# Substitutions in a nanobody against an anti-sigma factor antagonist

The surface covered by this nanobody combined helices bearing a tryptophan, a valine and several arginines with a neighbouring strand and loops. It belonged to an anti-sigma factor antagonist from Micromonosporaceae.

Target sequence: MAAAHDDMQPITQEPARQLVEVSVTDPLDTSATPRVRALLDDAAALRPADLVVDMTACTYVDATGIGMLLDVHRKVWRDGGRLTLRNLSPKVARTLQLARVDRVLHVTGTAVGPANASS

Starting nanobody sequence: QLQLVESGGGLVQAGGSLRLSCTASGSTIVMGWFRQGPGKEREFVAYILSFGIATYYADSVKGRFTISRDNAKNTLYLQMNSLKSEDTAVYYCAADPGRGSSQAKVWGKGTRVTVSS

The two are predicted to dock like this:
Amino acid sequence: MAAAHDDMQPITQEPARQLVEVSVTDPLDTSATPRVRALLDDAAALRPADLVVDMTACTYVDATGIGMLLDVHRKVWRDGGRLTLRNLSPKVARTLQLARVDRVLHVTGTAVGPANASS
Amino acid sequence: QLQLVESGGGLVQAGGSLRLSCTASGSTIVMGWFRQGPGKEREFVAYILSFGIATYYADSVKGRFTISRDNAKNTLYLQMNSLKSEDTAVYYCAADPGRGSSQAKVWGKGTRVTVSS
Repeated sequence: MAAAHDDMQPITQEPARQLVEVSVTDPLDTSATPRVRALLDDAAALRPADLVVDMTACTYVDATGIGMLLDVHRKVWRDGGRLTLRNLSPKVARTLQLARVDRVLHVTGTAVGPANASS
Repeated sequence: QLQLVESGGGLVQAGGSLRLSCTASGSTIVMGWFRQGPGKEREFVAYILSFGIATYYADSVKGRFTISRDNAKNTLYLQMNSLKSEDTAVYYCAADPGRGSSQAKVWGKGTRVTVSS
């Protein structure tokens, strides 16, 4: 390679950033979790930089649902991305805090969603 | 903006040890290490959850590498023992920014590790 063309090497380029959004419209319990899991697995297979799960319509999460979210987080993180939960109801946000998963799962919100952690 | 600075890479003989460091300029949730070997895609190495509660490793490094975190110094470590030539790579620190941030996952610039036989 000639010294005149250093800019032909992709030494500083990152992969194209990709945001994938999924809306969860079911409570995340034992009955709905397999369906939601399959949807999120399909989204994760796209290897997004940010997999955003819109929780506006999700009113309830149990231990099965939490386990599924942690599994998806792990899949996405291993591929170099991040799982983000958006617009949690106060009840769901409290459930995640009590389970101590607010220190693992990235949560964002506007006027509706609660803060992920308070100092 | 959260920034990550790696250090500690270098040349080491097979069977040797090396410790990588990554200092974060702000609050993080999850921190970890990835690596990219010559001609390969970037691959996961290890990550550590909040305050060291749980660690996860790629199968290829399990038992040889140890990830740890010093929360007072905002610093992530990777202790690499029993190094093999296949561990040769640029090692990248990665982190999820703190709560409420819209910033995407943050990557360091990488630190090069070369394992010679």

Nothing was measured experimentally: all structures and binding effects were computed predictions. Residues are numbered sequentially along each chain, without an antibody numbering scheme. Each step made one or two substitutions in the nanobody, building on the best design so far, and the variant was ranked against that design.

## Step 1: Asp96Glu/Arg99Tyr

Binder Asp96 hydrogen-bonded to target Trp77 and rested against it and Arg82, while binder Arg99 grazed target Ala115. With Asp96Glu/Arg99Tyr, predicted binding came out weaker, and the pair was dropped.

The variant could not be placed reliably on the target. The longer glutamate may have spoiled the hydrogen bond, but the two substitutions were not separated.

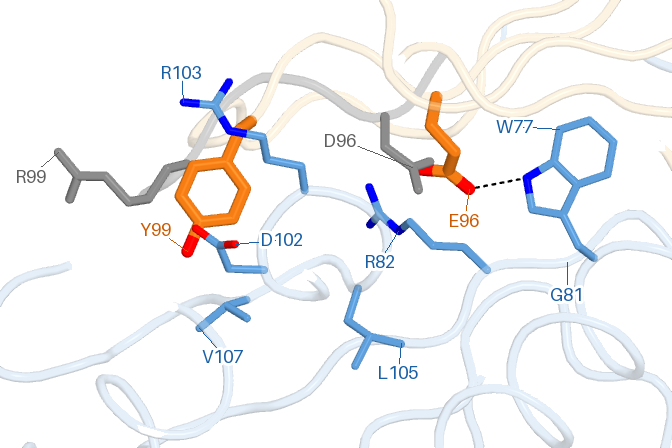
Asp96Glu/Arg99Tyr near target Trp77, Arg82 and Val107, with old side chains gray, new ones orange and target residues blue. These views use one predicted model apiece and draw its polar contacts as dashes; only those that persist from model to model count as bonds in the text.

## Step 2: Tyr47Val

Binder Tyr47 lay against target Arg74 and Trp77. Tyr47Val amounted to a large downgrade in predicted binding, so tyrosine stayed.

No dependable binding arrangement emerged. A short, branched valine probably could not reach across the helical surface that the aromatic ring had covered.

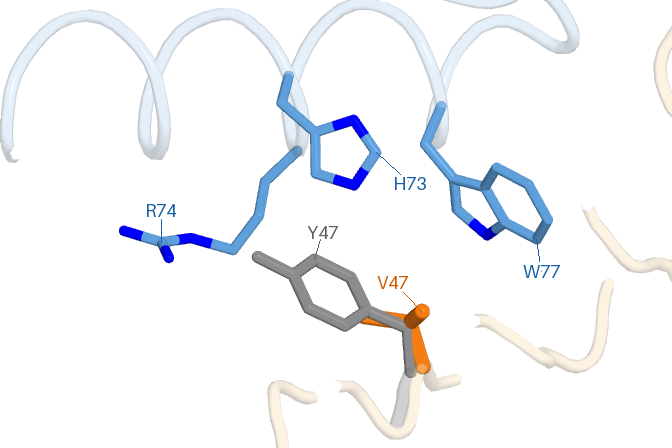
Tyr47Val beside target His73, Arg74 and Trp77.

## Step 3: Gly100Phe

Binder Gly100 only brushed target Val107. The computed change in binding for Gly100Phe was negligible, and glycine was retained.

The new ring settled against that valine, so added hydrophobic contact was apparently not enough to help here.

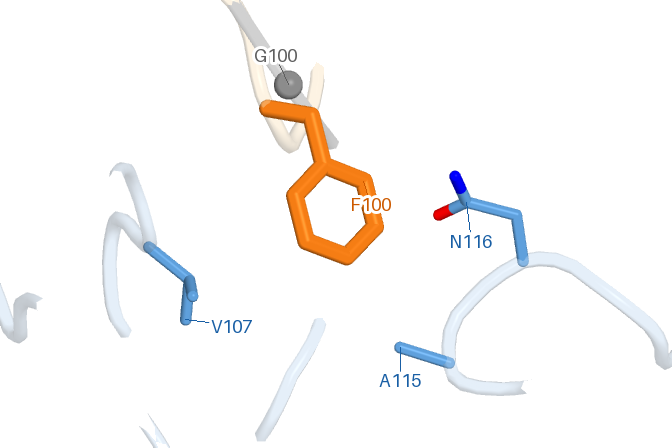
Gly100Phe with target Val107, Ala115 and Asn116.

## Step 4: Gly32Ile

Binder Gly32 made marginal contact with target Trp77. When it came to Gly32Ile, modelled binding got far worse, and the variant was set aside.

Its position on the target was uncertain. Glycine has no side chain, and isoleucine may have filled space that the target's tryptophan needed.

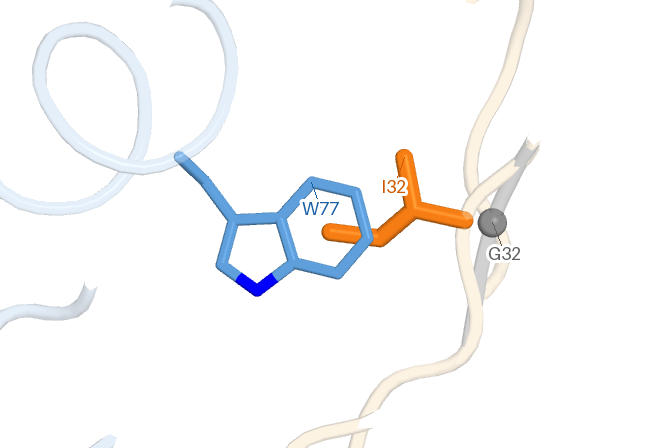
Gly32Ile laid onto the earlier design's pose, beside target Trp77.

## Step 5: Phe51Asp/Arg99Tyr

Binder Phe51 leaned on target Arg103, and binder Arg99 just reached target Ala115. The prediction for Phe51Asp/Arg99Tyr was a probable improvement, making this the best design so far.

The nanobody shifted, leaving its Asp51 without a steady partner and its Tyr99 skimming target Val107. These contacts did not explain the gain. A more negative binder might suit this arginine-rich surface, but neither substitution could be credited alone.

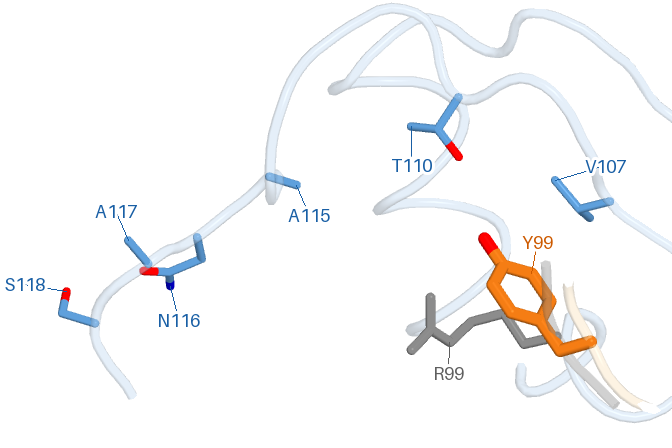
Arg99Tyr near target Val107, Thr110 and Ala115.

## Step 6: Lys105Tyr

Binder Lys105 lay along target Trp77, Gly80 and Gly81, hydrogen-bonding to the backbone of the last. In the Lys105Tyr variant, predicted recognition of the target was much poorer, so lysine remained.

The complex could not be modelled with confidence. A rigid ring probably could not reproduce lysine's combination of a flexible hydrocarbon chain and a hydrogen-bonding tip.

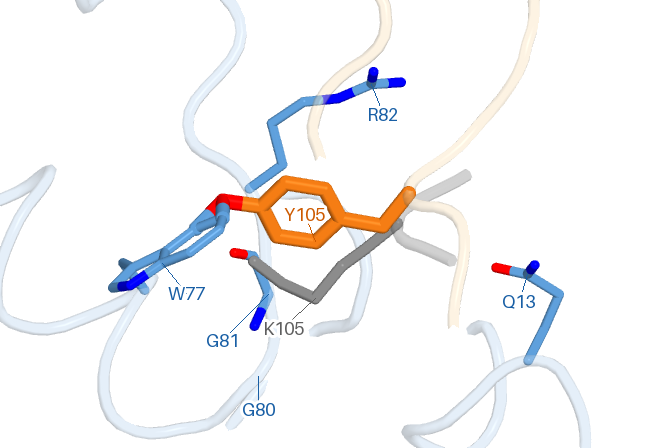
Lys105Tyr with target Trp77, Gly80, Gly81 and Arg82.

## Step 7: Ser50Trp

Binder Ser50 hydrogen-bonded to the backbone of target Arg103. With Ser50Trp, computed binding came out about equal to that of the best design so far, which stayed unchanged.

Tryptophan packed against that arginine instead, and elsewhere binder Arg42 gained a salt bridge to target Glu14. The new contacts may simply have offset the lost bond.

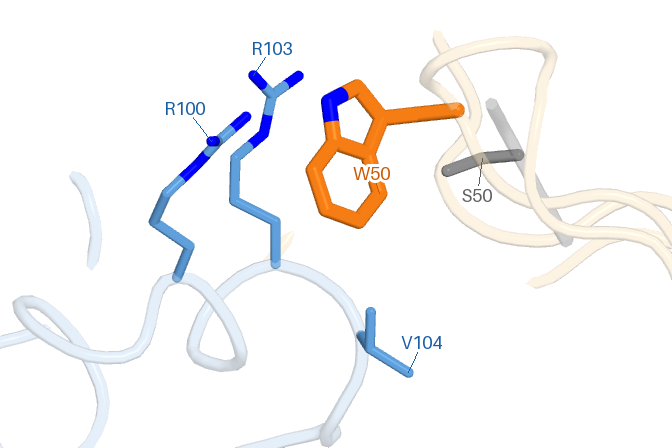
Ser50Trp near target Arg100, Arg103 and Val104.

## Step 8: Leu49Ser

Binder Leu49 made hydrophobic contact with target Val104. Leu49Ser counted as an upgrade to predicted binding and was carried forward.

The pose shifted, bringing binder Ser49 against target Arg103. That arginine also gained a backbone-to-backbone hydrogen bond with binder Ser50, plus packing and a salt bridge with binder Asp51, while binder Phe34 lost contact with target Arg78. The smaller side chain likely let the loop settle where its neighbours could engage the target.

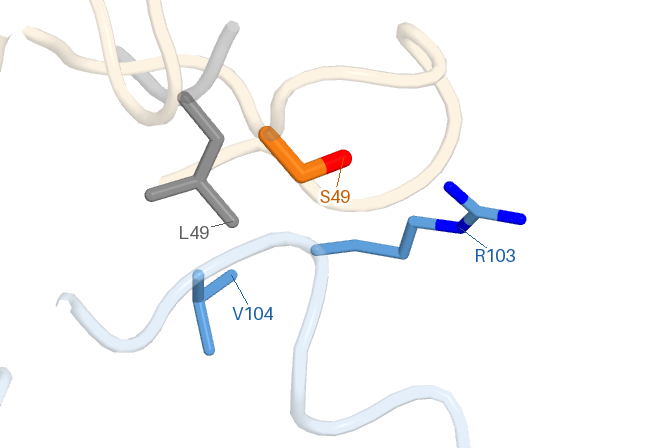
Leu49Ser beside target Arg103 and Val104.

## Step 9: Tyr47Asp/Asp51Lys

Binder Tyr47 now covered target His73, Arg74 and Trp77 and hydrogen-bonded to the histidine. Binder Asp51 formed salt bridges with target Arg100 and Arg103. The expected change in binding for Tyr47Asp/Asp51Lys was a large decrease, and both were discarded.

No reliable pose was obtained. Losing the ring, placing a positive charge beside arginines, or both could have been responsible.

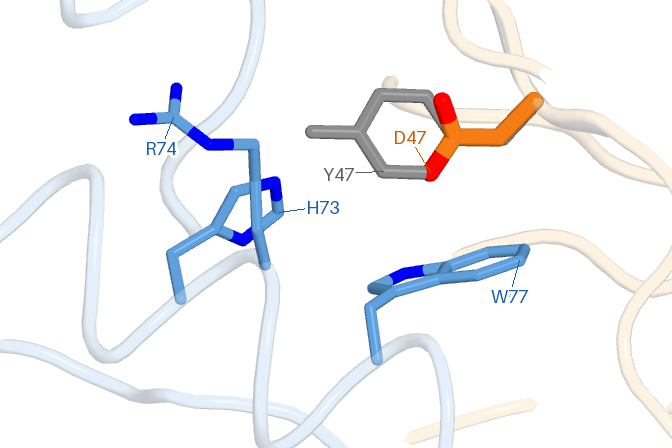
Tyr47Asp laid onto the earlier design's pose, with target His73, Arg74 and Trp77.

## Step 10: Ser50Gln/Ala104Asn

Binder Ser50 touched target Arg103 and hydrogen-bonded to its backbone, while binder Ala104 grazed target Arg82. As for Ser50Gln/Ala104Asn, modelled binding stayed about where it was, and neither was kept.

In a shifted pose, binder Gln50 still packed and hydrogen-bonded with target Arg103, but binder Asp51 lost its salt bridge to that residue. Binder Asn104 only brushed target Arg17 and Arg82. The preserved bond between backbones may explain the tolerance.

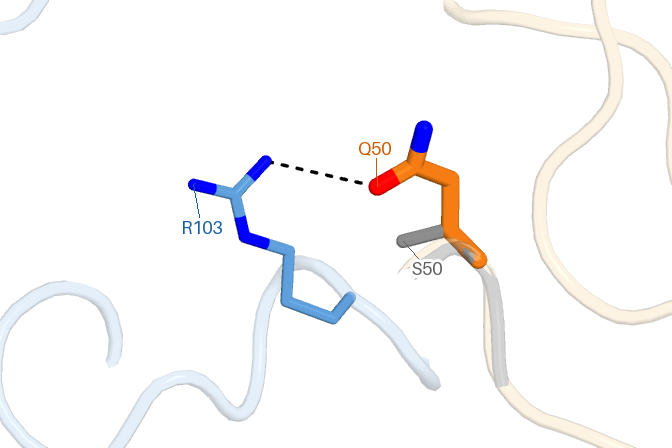
Ser50Gln next to target Arg103.

## Step 11: Gly32Thr/Ser50Asn

Binder Gly32 sat at the edge of target Trp77, and binder Ser50 held the backbone of target Arg103. Gly32Thr/Ser50Asn was predicted to be a severe impairment and was not adopted.

The variant found no trustworthy placement. Since binder position 50 had accepted larger residues and position 32 had not, crowding by threonine seemed the likelier cause, though it was not isolated.

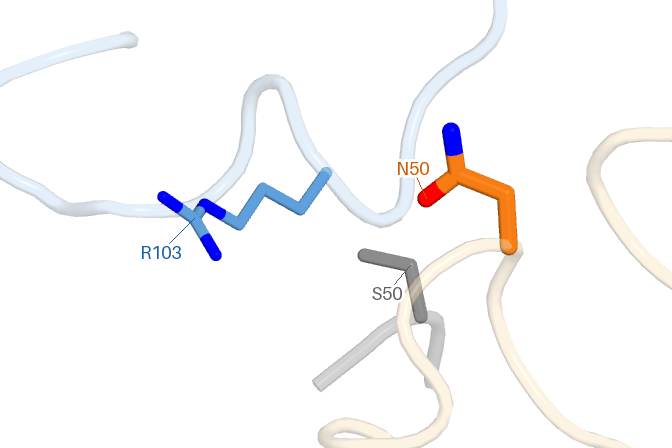
Ser50Asn next to target Arg103.

## Step 12: Tyr99Glu

Binder Tyr99 by now rested on target Val107 and Pro114. In the Tyr99Glu variant, predicted recognition was essentially intact, and tyrosine stayed.

Glutamate made no lasting contact with the target, suggesting that the ring's packing on these loop residues contributed little.

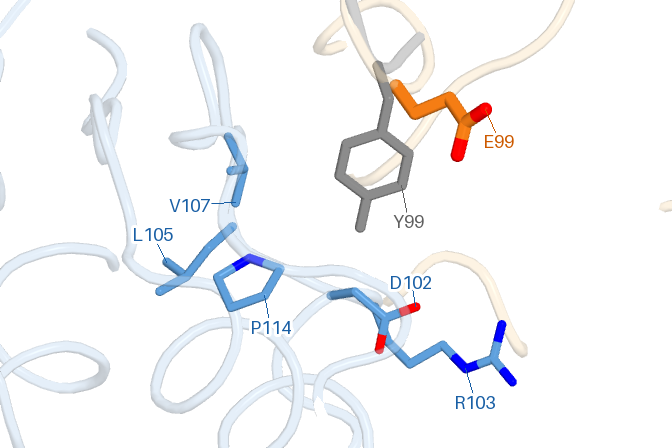
Tyr99Glu near target Arg103, Val107 and Pro114.

## Step 13: Ile29Phe

Binder Ile29 touched target Val104 and His106. With Ile29Phe, computed binding came out stronger, and this variant became the best design so far.

Phenylalanine spread across the target from Asp102 through His106. The pose shifted, and the backbone of binder Gly100 gained a hydrogen bond to target His106. The broad, flat ring probably fitted this junction of helix and loop more fully than isoleucine had.

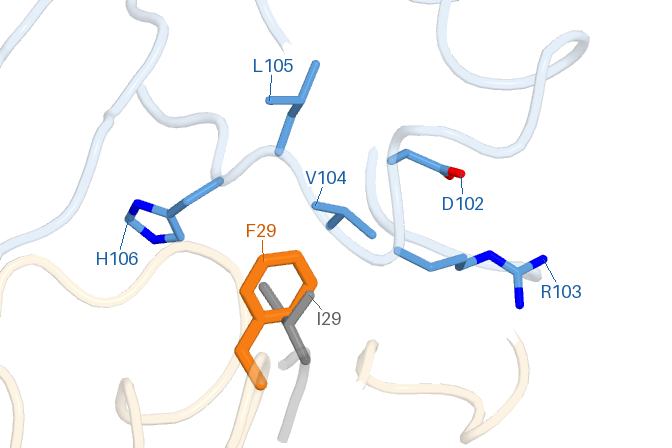
Ile29Phe with target Asp102, Arg103, Val104, Leu105 and His106.

## Step 14: Gly32Lys

Binder Gly32 still lay just within reach of target Trp77. Gly32Lys represented a large downgrade in expected binding, so glycine was kept.

No convincing complex emerged. Long, charged lysine fared like hydrophobic isoleucine, which pointed to a lack of room at this position.

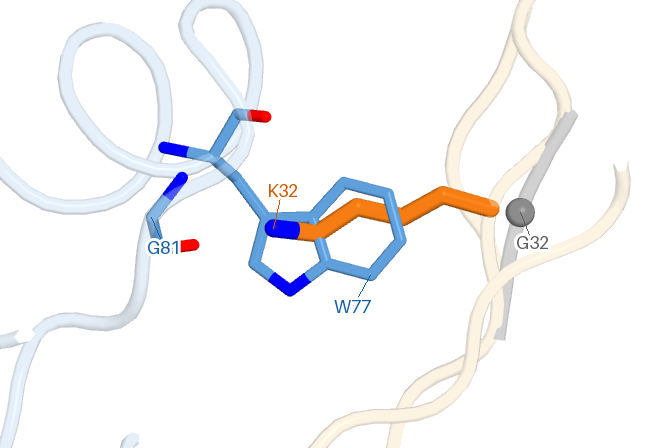
Gly32Lys laid onto the earlier design's pose, beside target Trp77.

## Step 15: Val30Arg

Binder Val30 nestled against target Trp77 and Val104. The predicted change in binding for Val30Arg was a steep decrease, and valine stayed.

Arginine packed against target His73 and Trp77, hydrogen-bonding to the histidine and to the backbones of target Leu83 and Val104. Elsewhere, binder Asp96 gained a salt bridge to target Arg82, and binder Lys105 a hydrogen bond to the backbone of target Gly80. However, binder Tyr47, Ser49 and Asp51 lost their respective contacts with target Arg74, Arg103 and Arg100. Those losses, and the cost of burying a charge at a hydrophobic spot, probably outweighed the new bonds.

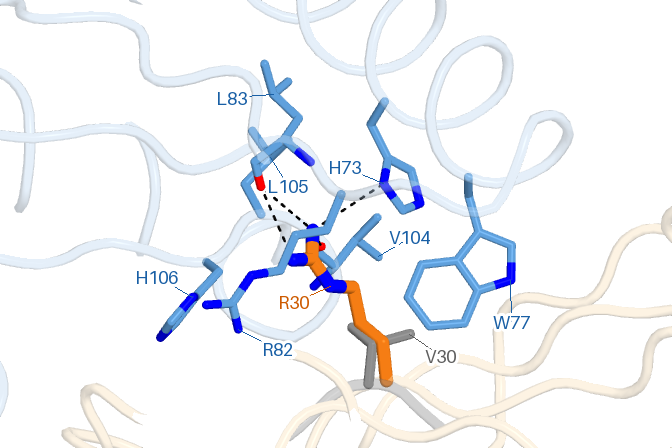
Val30Arg among target His73, Trp77, Leu83 and Val104.

## Step 16: Gly100Tyr

Binder Gly100 hydrogen-bonded through its backbone to target His106. When it came to Gly100Tyr, modelled binding got worse, and the substitution was dropped.

Tyrosine found no stable partner, and the backbone of binder Tyr99 bonded to the histidine instead. Phenylalanine had been tolerated here before glycine's bond formed, so the newer loop arrangement may have depended on glycine's flexibility.

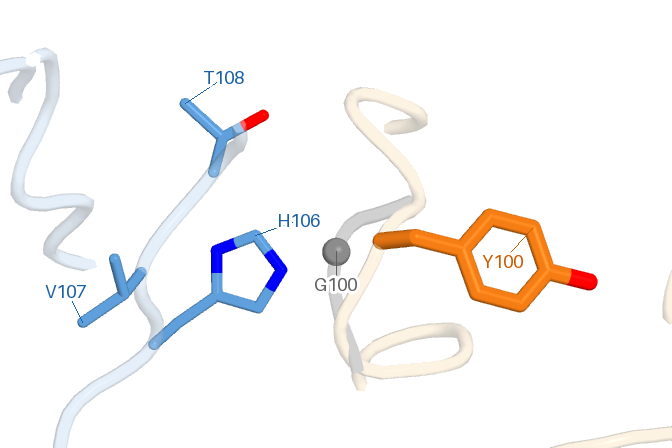
Gly100Tyr near target His106, Val107 and Thr108.

## Step 17: Phe29Ser

Binder Phe29 spanned target Asp102 through His106. The prediction for Phe29Ser was a probable impairment, so phenylalanine remained.

Serine scarcely reached target Arg103, and the bond from binder Gly100 to target His106 disappeared. The ring thus seemed both to cover the target and to support a nearby binder loop.

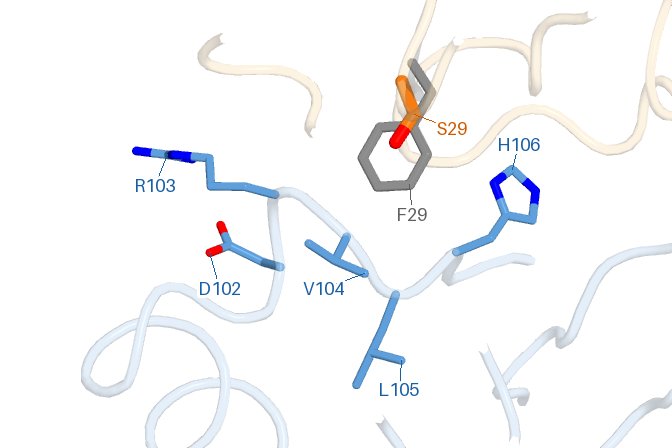
Phe29Ser alongside target Asp102 through His106.

## Step 18: Tyr47Asn/Asp51Tyr

Binder Tyr47 engaged target His73, Arg74 and Trp77, while binder Asp51 paired with target Arg100 and Arg103. In the Tyr47Asn/Asp51Tyr variant, computed recognition was far poorer, and the pair was rejected.

Its binding geometry was unresolved. The result matched the other replacements of binder Tyr47, although removing the negative charge at position 51 may also have mattered.

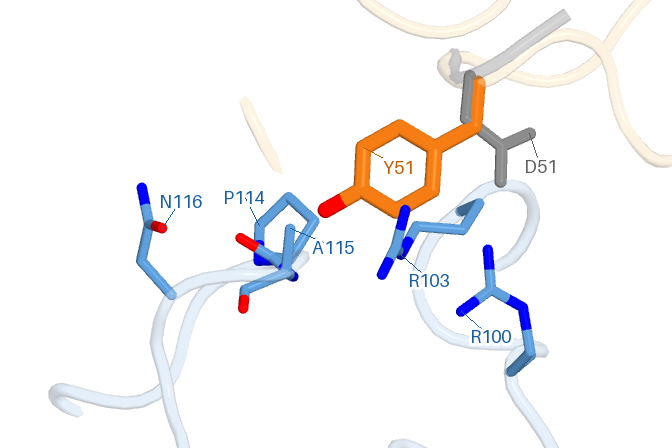
Asp51Tyr laid onto the earlier design's pose, near target Arg100, Arg103 and Pro114.

## The final design: Ile29Phe/Leu49Ser/Phe51Asp/Arg99Tyr

The variant from step 13 was the best overall. Its predicted binding ranked far above that of the start, and its interface was modelled with confidence.

Final nanobody sequence: QLQLVESGGGLVQAGGSLRLSCTASGSTFVMGWFRQGPGKEREFVAYISSDGIATYYADSVKGRFTISRDNAKNTLYLQMNSLKSEDTAVYYCAADPGYGSSQAKVWGKGTRVTVSS

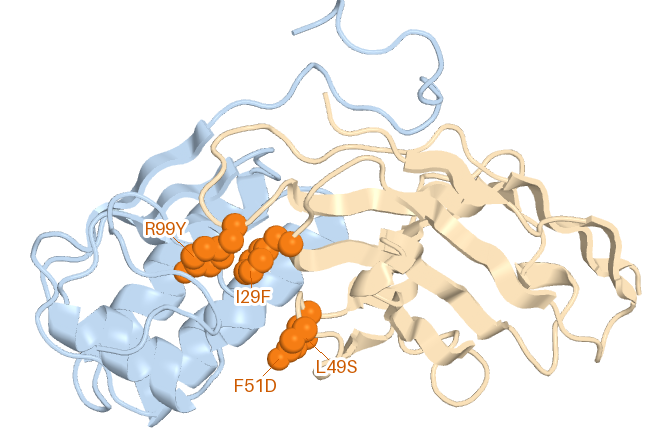
The whole final complex, with the target pale blue, the binder pale orange and side chains that differ from the start as orange spheres.

## What this target wants from a binder

Around target Trp77, the predictions favored a close fit: an aromatic tyrosine at binder position 47, a compact hydrophobic valine at 30, glycine at 32, and a lysine at 105 reaching the target backbone. Binder Asp96 also hydrogen-bonded to this tryptophan, though it was never varied alone.

Along target Arg100 through His106, they favored a broad phenylalanine ring at binder position 29, a small serine at 49 and, in the final arrangement, glycine at 100. Aspartate at 51 complemented the target's arginines, but its contribution was not isolated. Binder positions 50 and 99 were more forgiving.

The predictions argued against adding a side chain at binder position 32, removing the rings at 29 or 47, replacing Lys105 with a ring, or putting a long, charged residue at 30, even one that made new hydrogen bonds.